Interviewer: A tyrosine on a strand, with acidic loops nearby, marks this site on the DUF4767 domain-containing protein from Lactobacillus gallinarum.

The target: MQKKNNRQSSDKNTKSGTEDTSKLSWNDSKEEKLSDFMSDFGDKMDQDYDEYTGDEQLKTRAGEEYPDIFKDGKMKLVDDSDKDADEGESIDIGWDPELKKKYDYQVVSIFNYNGDDAEQHITYLFCVHDNQPIVLVDQTTNENYIAVKETANKDVKTGFADIINVDDTDDD

The starting 75-residue minibinder: MTLKELRKKVYEKFSEEEKEELKKEFIEAYKKQPFSFPKNESDKEIENIFNGGPVKSEEHLEFVKEFFKRVLKRR

Structure prediction before any mutation:
Amino acid sequence: MQKKNNRQSSDKNTKSGTEDTSKLSWNDSKEEKLSDFMSDFGDKMDQDYDEYTGDEQLKTRAGEEYPDIFKDGKMKLVDDSDKDADEGESIDIGWDPELKKKYDYQVVSIFNYNGDDAEQHITYLFCVHDNQPIVLVDQTTNENYIAVKETANKDVKTGFADIINVDDTDDD
Amino acid sequence: MTLKELRKKVYEKFSEEEKEELKKEFIEAYKKQPFSFPKNESDKEIENIFNGGPVKSEEHLEFVKEFFKRVLKRR
């Protein structure tokens, strides 16, 4: 039973813009590149990041467990200028490394660094939202909810964007 | 030398009273840096970096390491 009626007709309605025409994908090759990038980034920062590999939860210094914490509904996206997480927006975010659009913010990779003392942690959430790469960062120490912000670190933003925007289908 | 090692040496070399003065110096020097982010850091957020909180970028890391190196060369 087959309906390959119009599979070829849809690939020509793409725009000339690279960011809007590409379908983002995530795979083992891209994850390996991101892991290497974050290892190099961590070495430069004196921060040994732990990666979520699908088995054990990543535990932050604040007692958060990724990715289970996404199910608690406690995560809010805040603007860098906001000082109160109460003013953040609740977001639909979750673990979706196959990019099957299960969530508005589709997390494909998670890295965590816990500081030397029980002060702070940095957890990077590498996501796709509206077909665009976005890196969210959690440095929350509060107890009621998790405030995430888009990272302002240009090295991390650019590194993720460069990795995920590779078009695996055109380089055969 | 890592930032963790430098901070440990500072904590071993200086008394609690001396570390409080170093924190004040650190906050003042930090605020003079032309960091591109974050915006509007409070004195407490800056103090947390002195106390072991994670640095936010490579430029922050270099500043903090240099501060501790200079402090360790005193007397």

Designer: All structures and binding effects here are computed, and none has been tested experimentally.

Interviewer: The start has no reliable pose, hence no contacts to compare. Is K4L with K9E and K56E likely to harm binding?

Designer: No, likely beneficial, and all carry forward. L4 rests against target D116, while E9 makes no lasting contact. E56, in a loop, meets target V137 and hydrogen-bonds to T151 and N153. These contacts may anchor the binder, though no mutation is isolated.

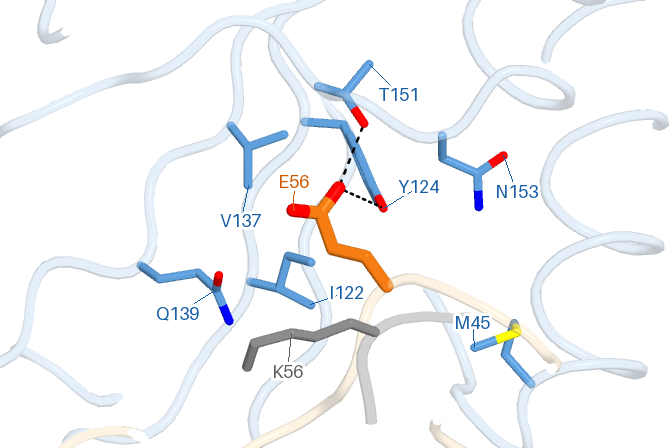
K56E near target V137, T151 and N153, with the old side chain gray, the new orange and target residues blue. Here and below, any dashes link polar atoms that lie close in one sampled model; only those that persist from model to model count as bonds in the text.

Interviewer: Binder R7 grazes target D116; P54 nestles against target Y113, H121 and I122, its backbone bonding to Q139. Your verdict on R7T with P54W?

Designer: A large predicted hindrance, leaving no reliable pose. Tryptophan may crowd the proline's seat, though R7T could contribute.

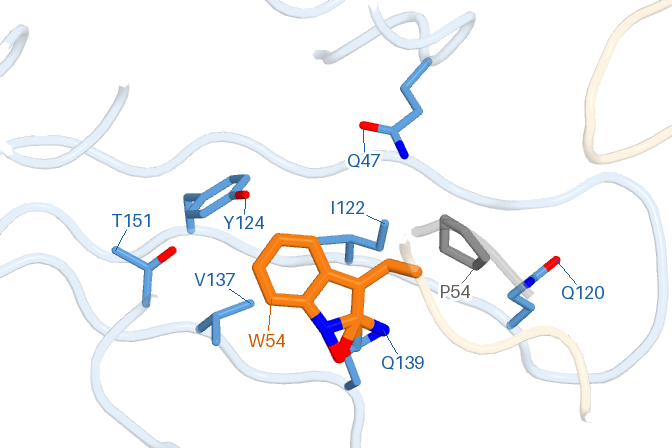
P54W near target Q120, I122 and Q139.

Interviewer: Does P54T with E56H, replacing that proline and the glutamate bonded to target T151, outperform the best design so far?

Designer: No, it is predicted to underperform badly, with no settled pose. Losing proline's rigidity, glutamate's bonding or both could explain it.

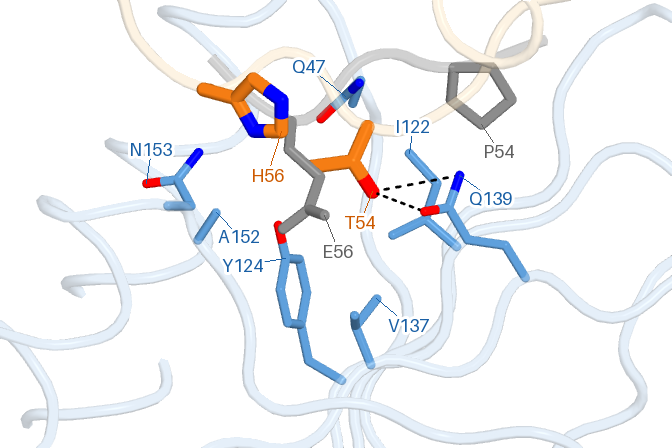
P54T and E56H near target I122, V137 and Q139.

Interviewer: Binder S57 brushes target M45 and N153. E58, on the fourth helix, leans on target K44 and M45, near the like-charged D155. Are S57V and E58A together likely harmful?

Designer: Yes, likely harmful, and the pose becomes uncertain. Alanine may cover too little surface, or branched valine may strain the loop.

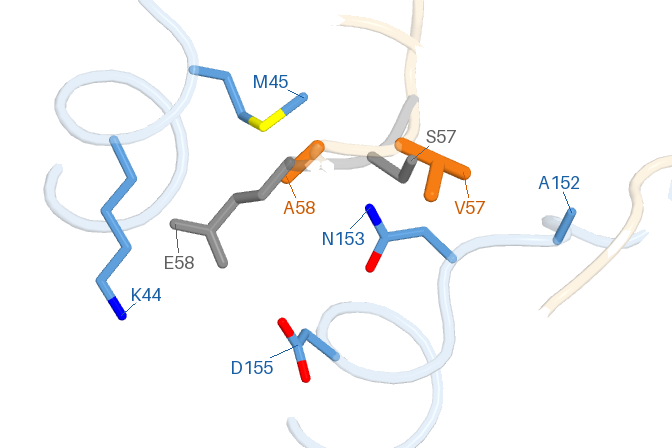
S57V and E58A near target K44, M45 and N153.

Interviewer: Binder F37 touches target A152, and L61 touches target M45. How do you judge F37I with L61E?

Designer: A major hindrance in the prediction, without a dependable pose. Putting charge against the greasy methionine is a plausible cause, but F37I may share responsibility.

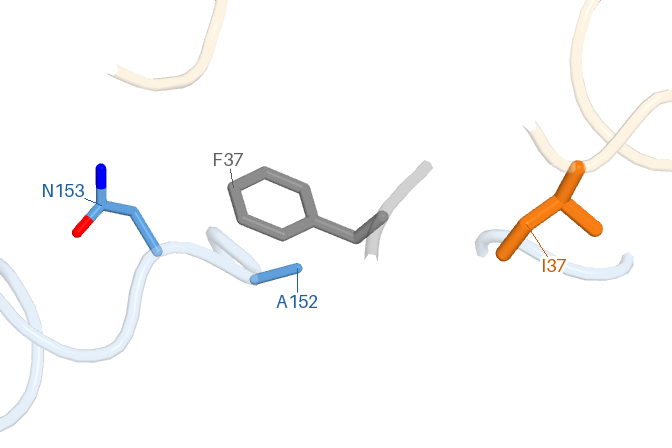
F37I, overlaid on the earlier design's pose, near target A152 and N153.

Interviewer: Does E58V alone, removing the acid beside target K44 and M45, beat the best design so far?

Designer: No, predicted performance is on par, so E58 stays. Valine keeps the M45 contact, suggesting the acid is dispensable.

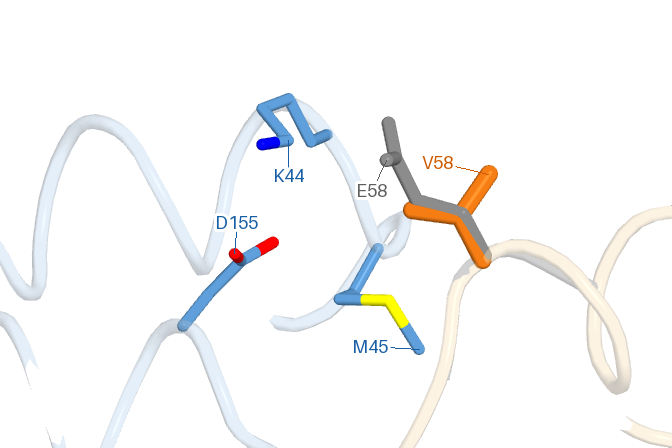
E58V near target K44, M45 and D155.

Interviewer: Is E58K, reversing that charge, likely to hurt?

Designer: Yes, likely very harmful, with no trustworthy pose. Repulsion from target K44 probably outweighs any attraction to D155.

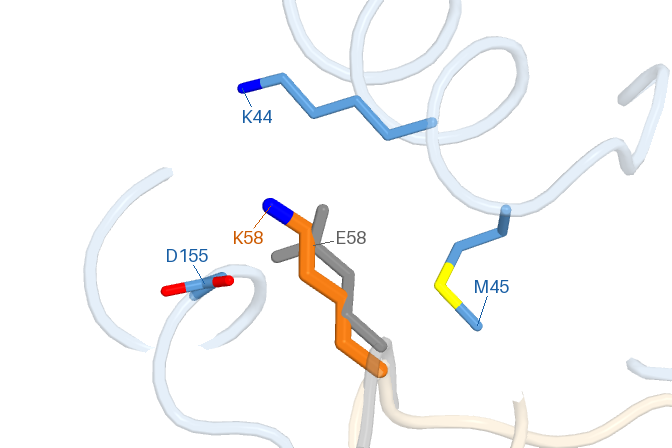
E58K near target K44, M45 and D155.

Interviewer: Binder T2 contacts target D46, and S57 skims target M45 and N153. Are T2H and S57L a help, a hindrance or neither?

Designer: A predicted help, and both are kept. H2 retains the D46 contact, L57 settles against N153, and binder E58 no longer sits near target D155. Fuller packing and less repulsion may both contribute.

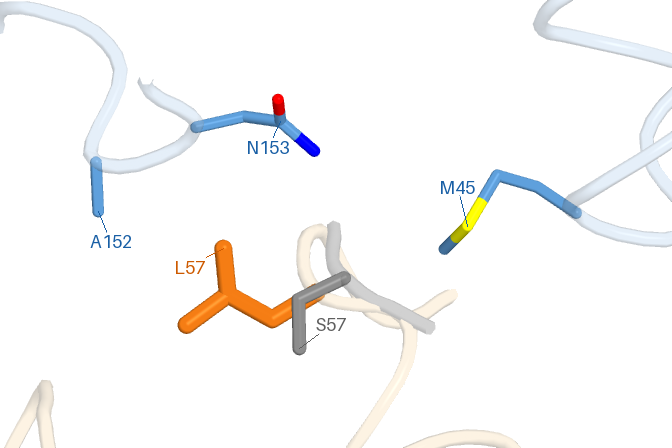
S57L near target M45, A152 and N153.

Interviewer: Binder E56 now forms a salt bridge with target K149 and hydrogen bonds with T151, A152 and N153; E58 pairs with target K44. Does E56Q with E58D come out ahead?

Designer: No, far behind in the prediction. D58 preserves its salt bridge. Q56 keeps the N153 bond and reaches target V137 and Q139, but loses K149, T151 and A152. That suggests position 56 prefers an acid, although D58 is not cleared.

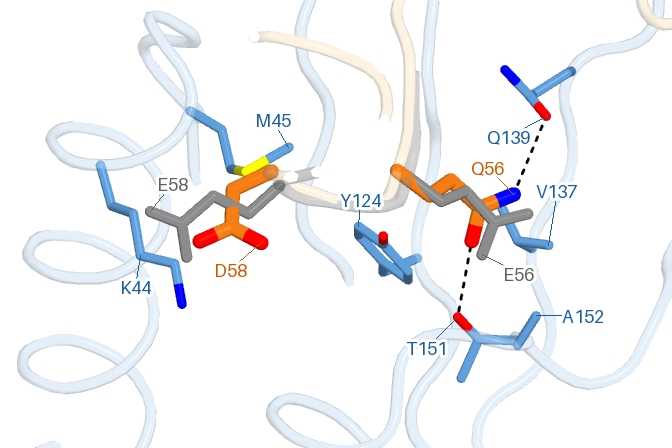
E56Q and E58D near target K44, Q139, T151 and A152.

Interviewer: The backbone of binder G53 hydrogen-bonds to target Q120. Is G53K likely to be damaging?

Designer: No, likely a large benefit, and it carries forward. The bond goes, but lysine lies against target Q139. Added contact and a less floppy loop may explain the gain.

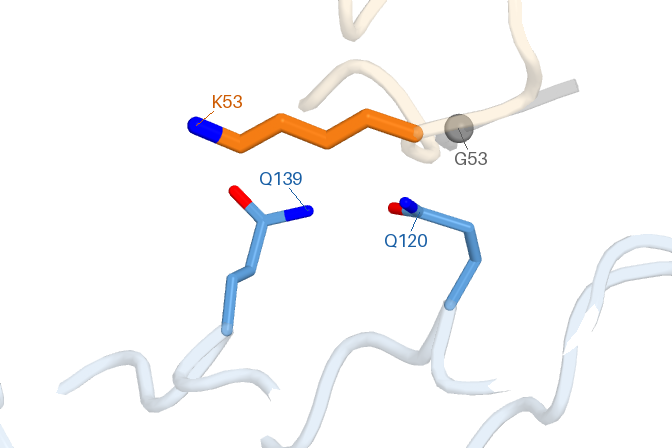
G53K near target Q120 and Q139.

Interviewer: Binder P54 sits against target Y113, Q120, H121 and I122. What is your verdict on P54Y?

Designer: A predicted hindrance. Tyrosine keeps those contacts and binder L4 gains target G115, but binder R7 loses its salt bridge to target D116 and F37 leaves A152. The larger ring apparently shifts the binder.

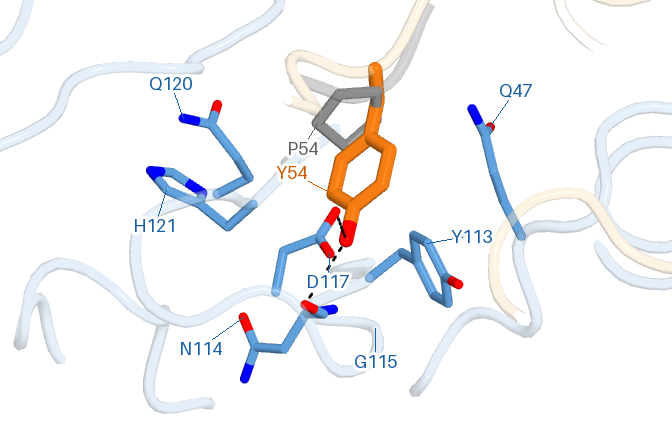
P54Y near target Y113, Q120 and H121.

Interviewer: Binder K53 touches target Q139, while E56 engages target V137, K149 and T151 through N153. Does K53G with E56D do better?

Designer: No, it is expected to do much worse, and no convincing pose remains. Undoing the helpful lysine probably matters, perhaps compounded by the shorter acid.

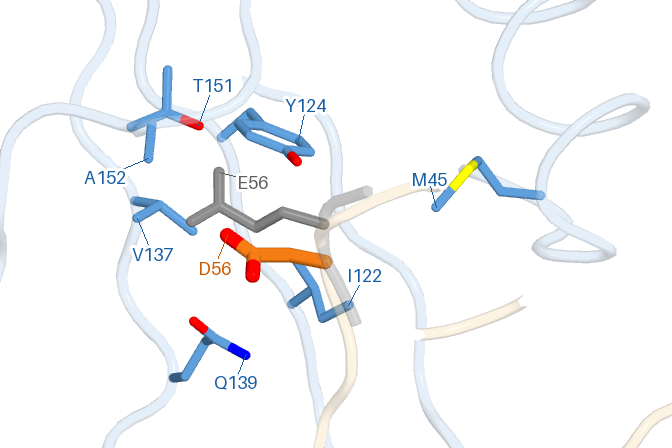
E56D near target V137, T151 and A152.

Interviewer: Binder E58 rests on target K44 and M45. Is E58M likely detrimental?

Designer: No, likely neutral, and it is not adopted. Methionine touches both, so its long chain seems an adequate substitute.

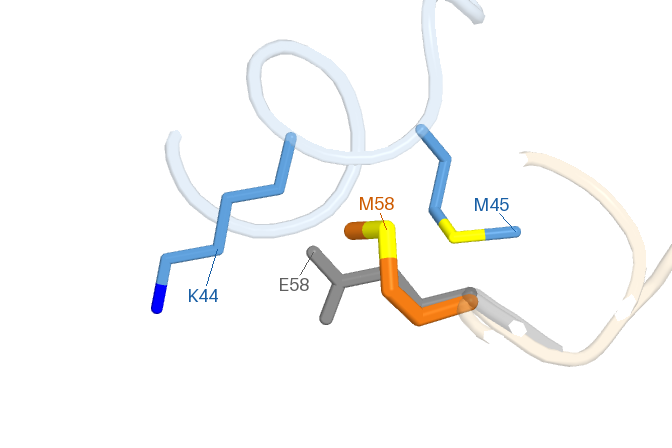
E58M near target K44 and M45.

Interviewer: Binder L3 bonds through its backbone to target D46, L4 touches target D116, and E56 has its network around target T151. Do L3V, L4H and E56D help or hinder?

Designer: Neither, really, by prediction, so none is kept. V3 holds the bond and adds packing on D46; H4 hydrogen-bonds to target Y113. D56 loses target K149 and V137 but bonds to Y124, T151, A152 and N153. Binder R7 loses its salt bridge. Gains may offset losses, and aspartate appears tolerable in this setting, with K53 present.

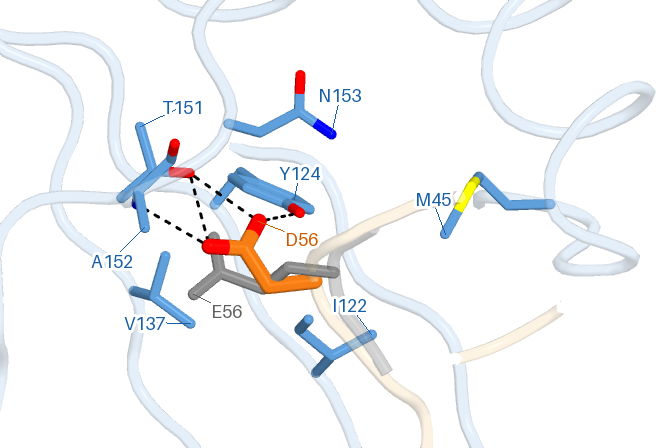
E56D near target Y124, T151, A152 and N153.

Interviewer: Binder V55 bonds through its backbone to target Q47, L61 meets target M45, and K65 forms a salt bridge with target D46. Does V55L with L61I and K65M outperform the best design so far?

Designer: No, it falls far short in the prediction. L55 and I61 retain their contacts, but M65 makes no lasting one. The lost salt bridge is the visible suspect, though the other mutations could spoil the fit.

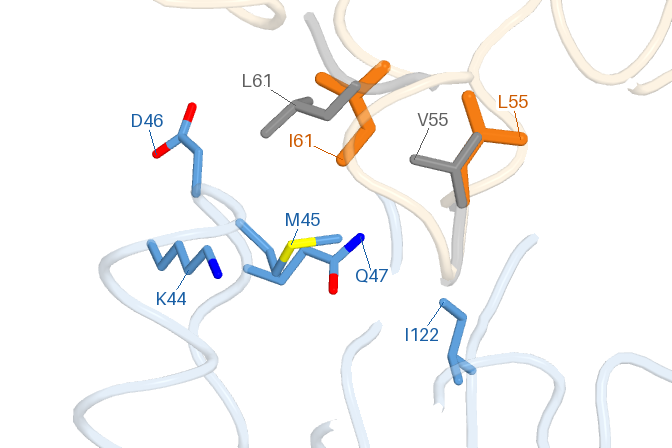
V55L and L61I near target M45, D46 and Q47.

Interviewer: Is E58I, at the position against target K44 and M45, likely harmful?

Designer: No, likely neutral, and glutamate stays. Like valine, isoleucine touches only M45, which seems sufficient.

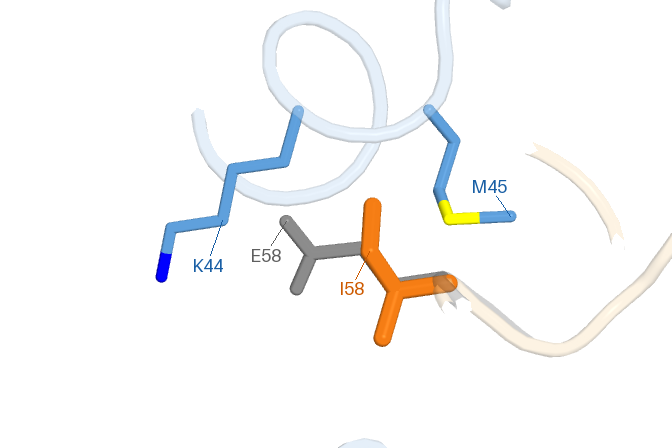
E58I near target K44 and M45.

Interviewer: Binder Y11, on the first helix, grazes target D117; F68, on the fourth, has no stable target contact. Your verdict on Y11H with F68Y?

Designer: A predicted help, and both are kept. Neither new residue steadily touches the target, so their contacts don't explain it. Binder L3 and R7 gain packing on target D46 and D116 respectively, hinting at an indirect adjustment.

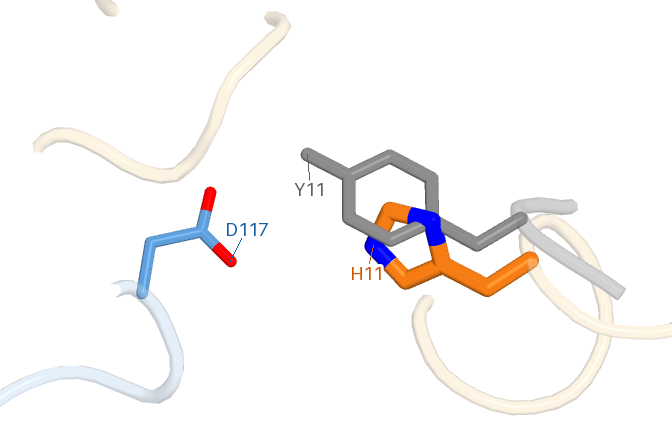
Y11H near target D117.

Interviewer: Which design is best overall?

Designer: That last variant, predicted to be far better than the start, with a confidently modeled interface.

Its sequence: MHLLELRKEVHEKFSEEEKEELKKEFIEAYKKQPFSFPKNESDKEIENIFNGKPVELEEHLEFVKEFYKRVLKRR

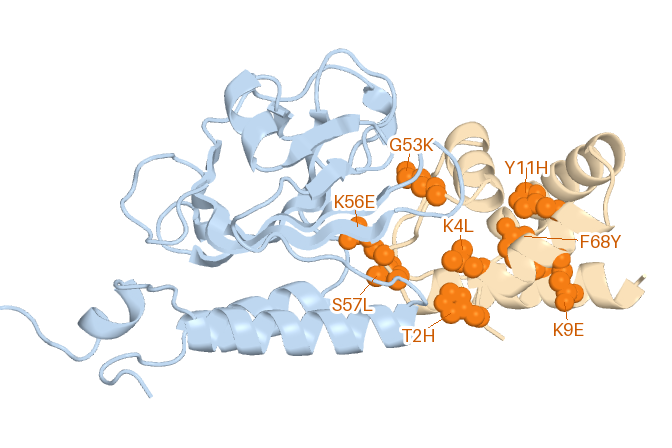
The final complex, with the target pale blue, the binder pale orange and side chains differing from the start as orange spheres.

Interviewer: What does this target want from a binder?

Designer: The predictions favor an interface centered on the binder's loop from 53 to 57. They favor lysine at 53 against target Q120 and Q139, compact proline at 54 against Y113, H121 and I122, and an acid at 56 bonding around Y124, T151 and A152. V55 supplies a backbone bond to target Q47, and L57 covers N153.

Around that loop, the favored design has L4 and R7 at target D116, F37 at A152, L61 at M45 and K65 paired with D46, though none of these is tested alone. Position 58 accepts glutamate, valine, isoleucine or methionine.

The predictions argue against lysine at 58, glycine at 53 and large aromatic rings at 54. Less certainly, because other mutations came along, they disfavor losing the acid at 56, putting charge at 61 or removing the positive charge at 65.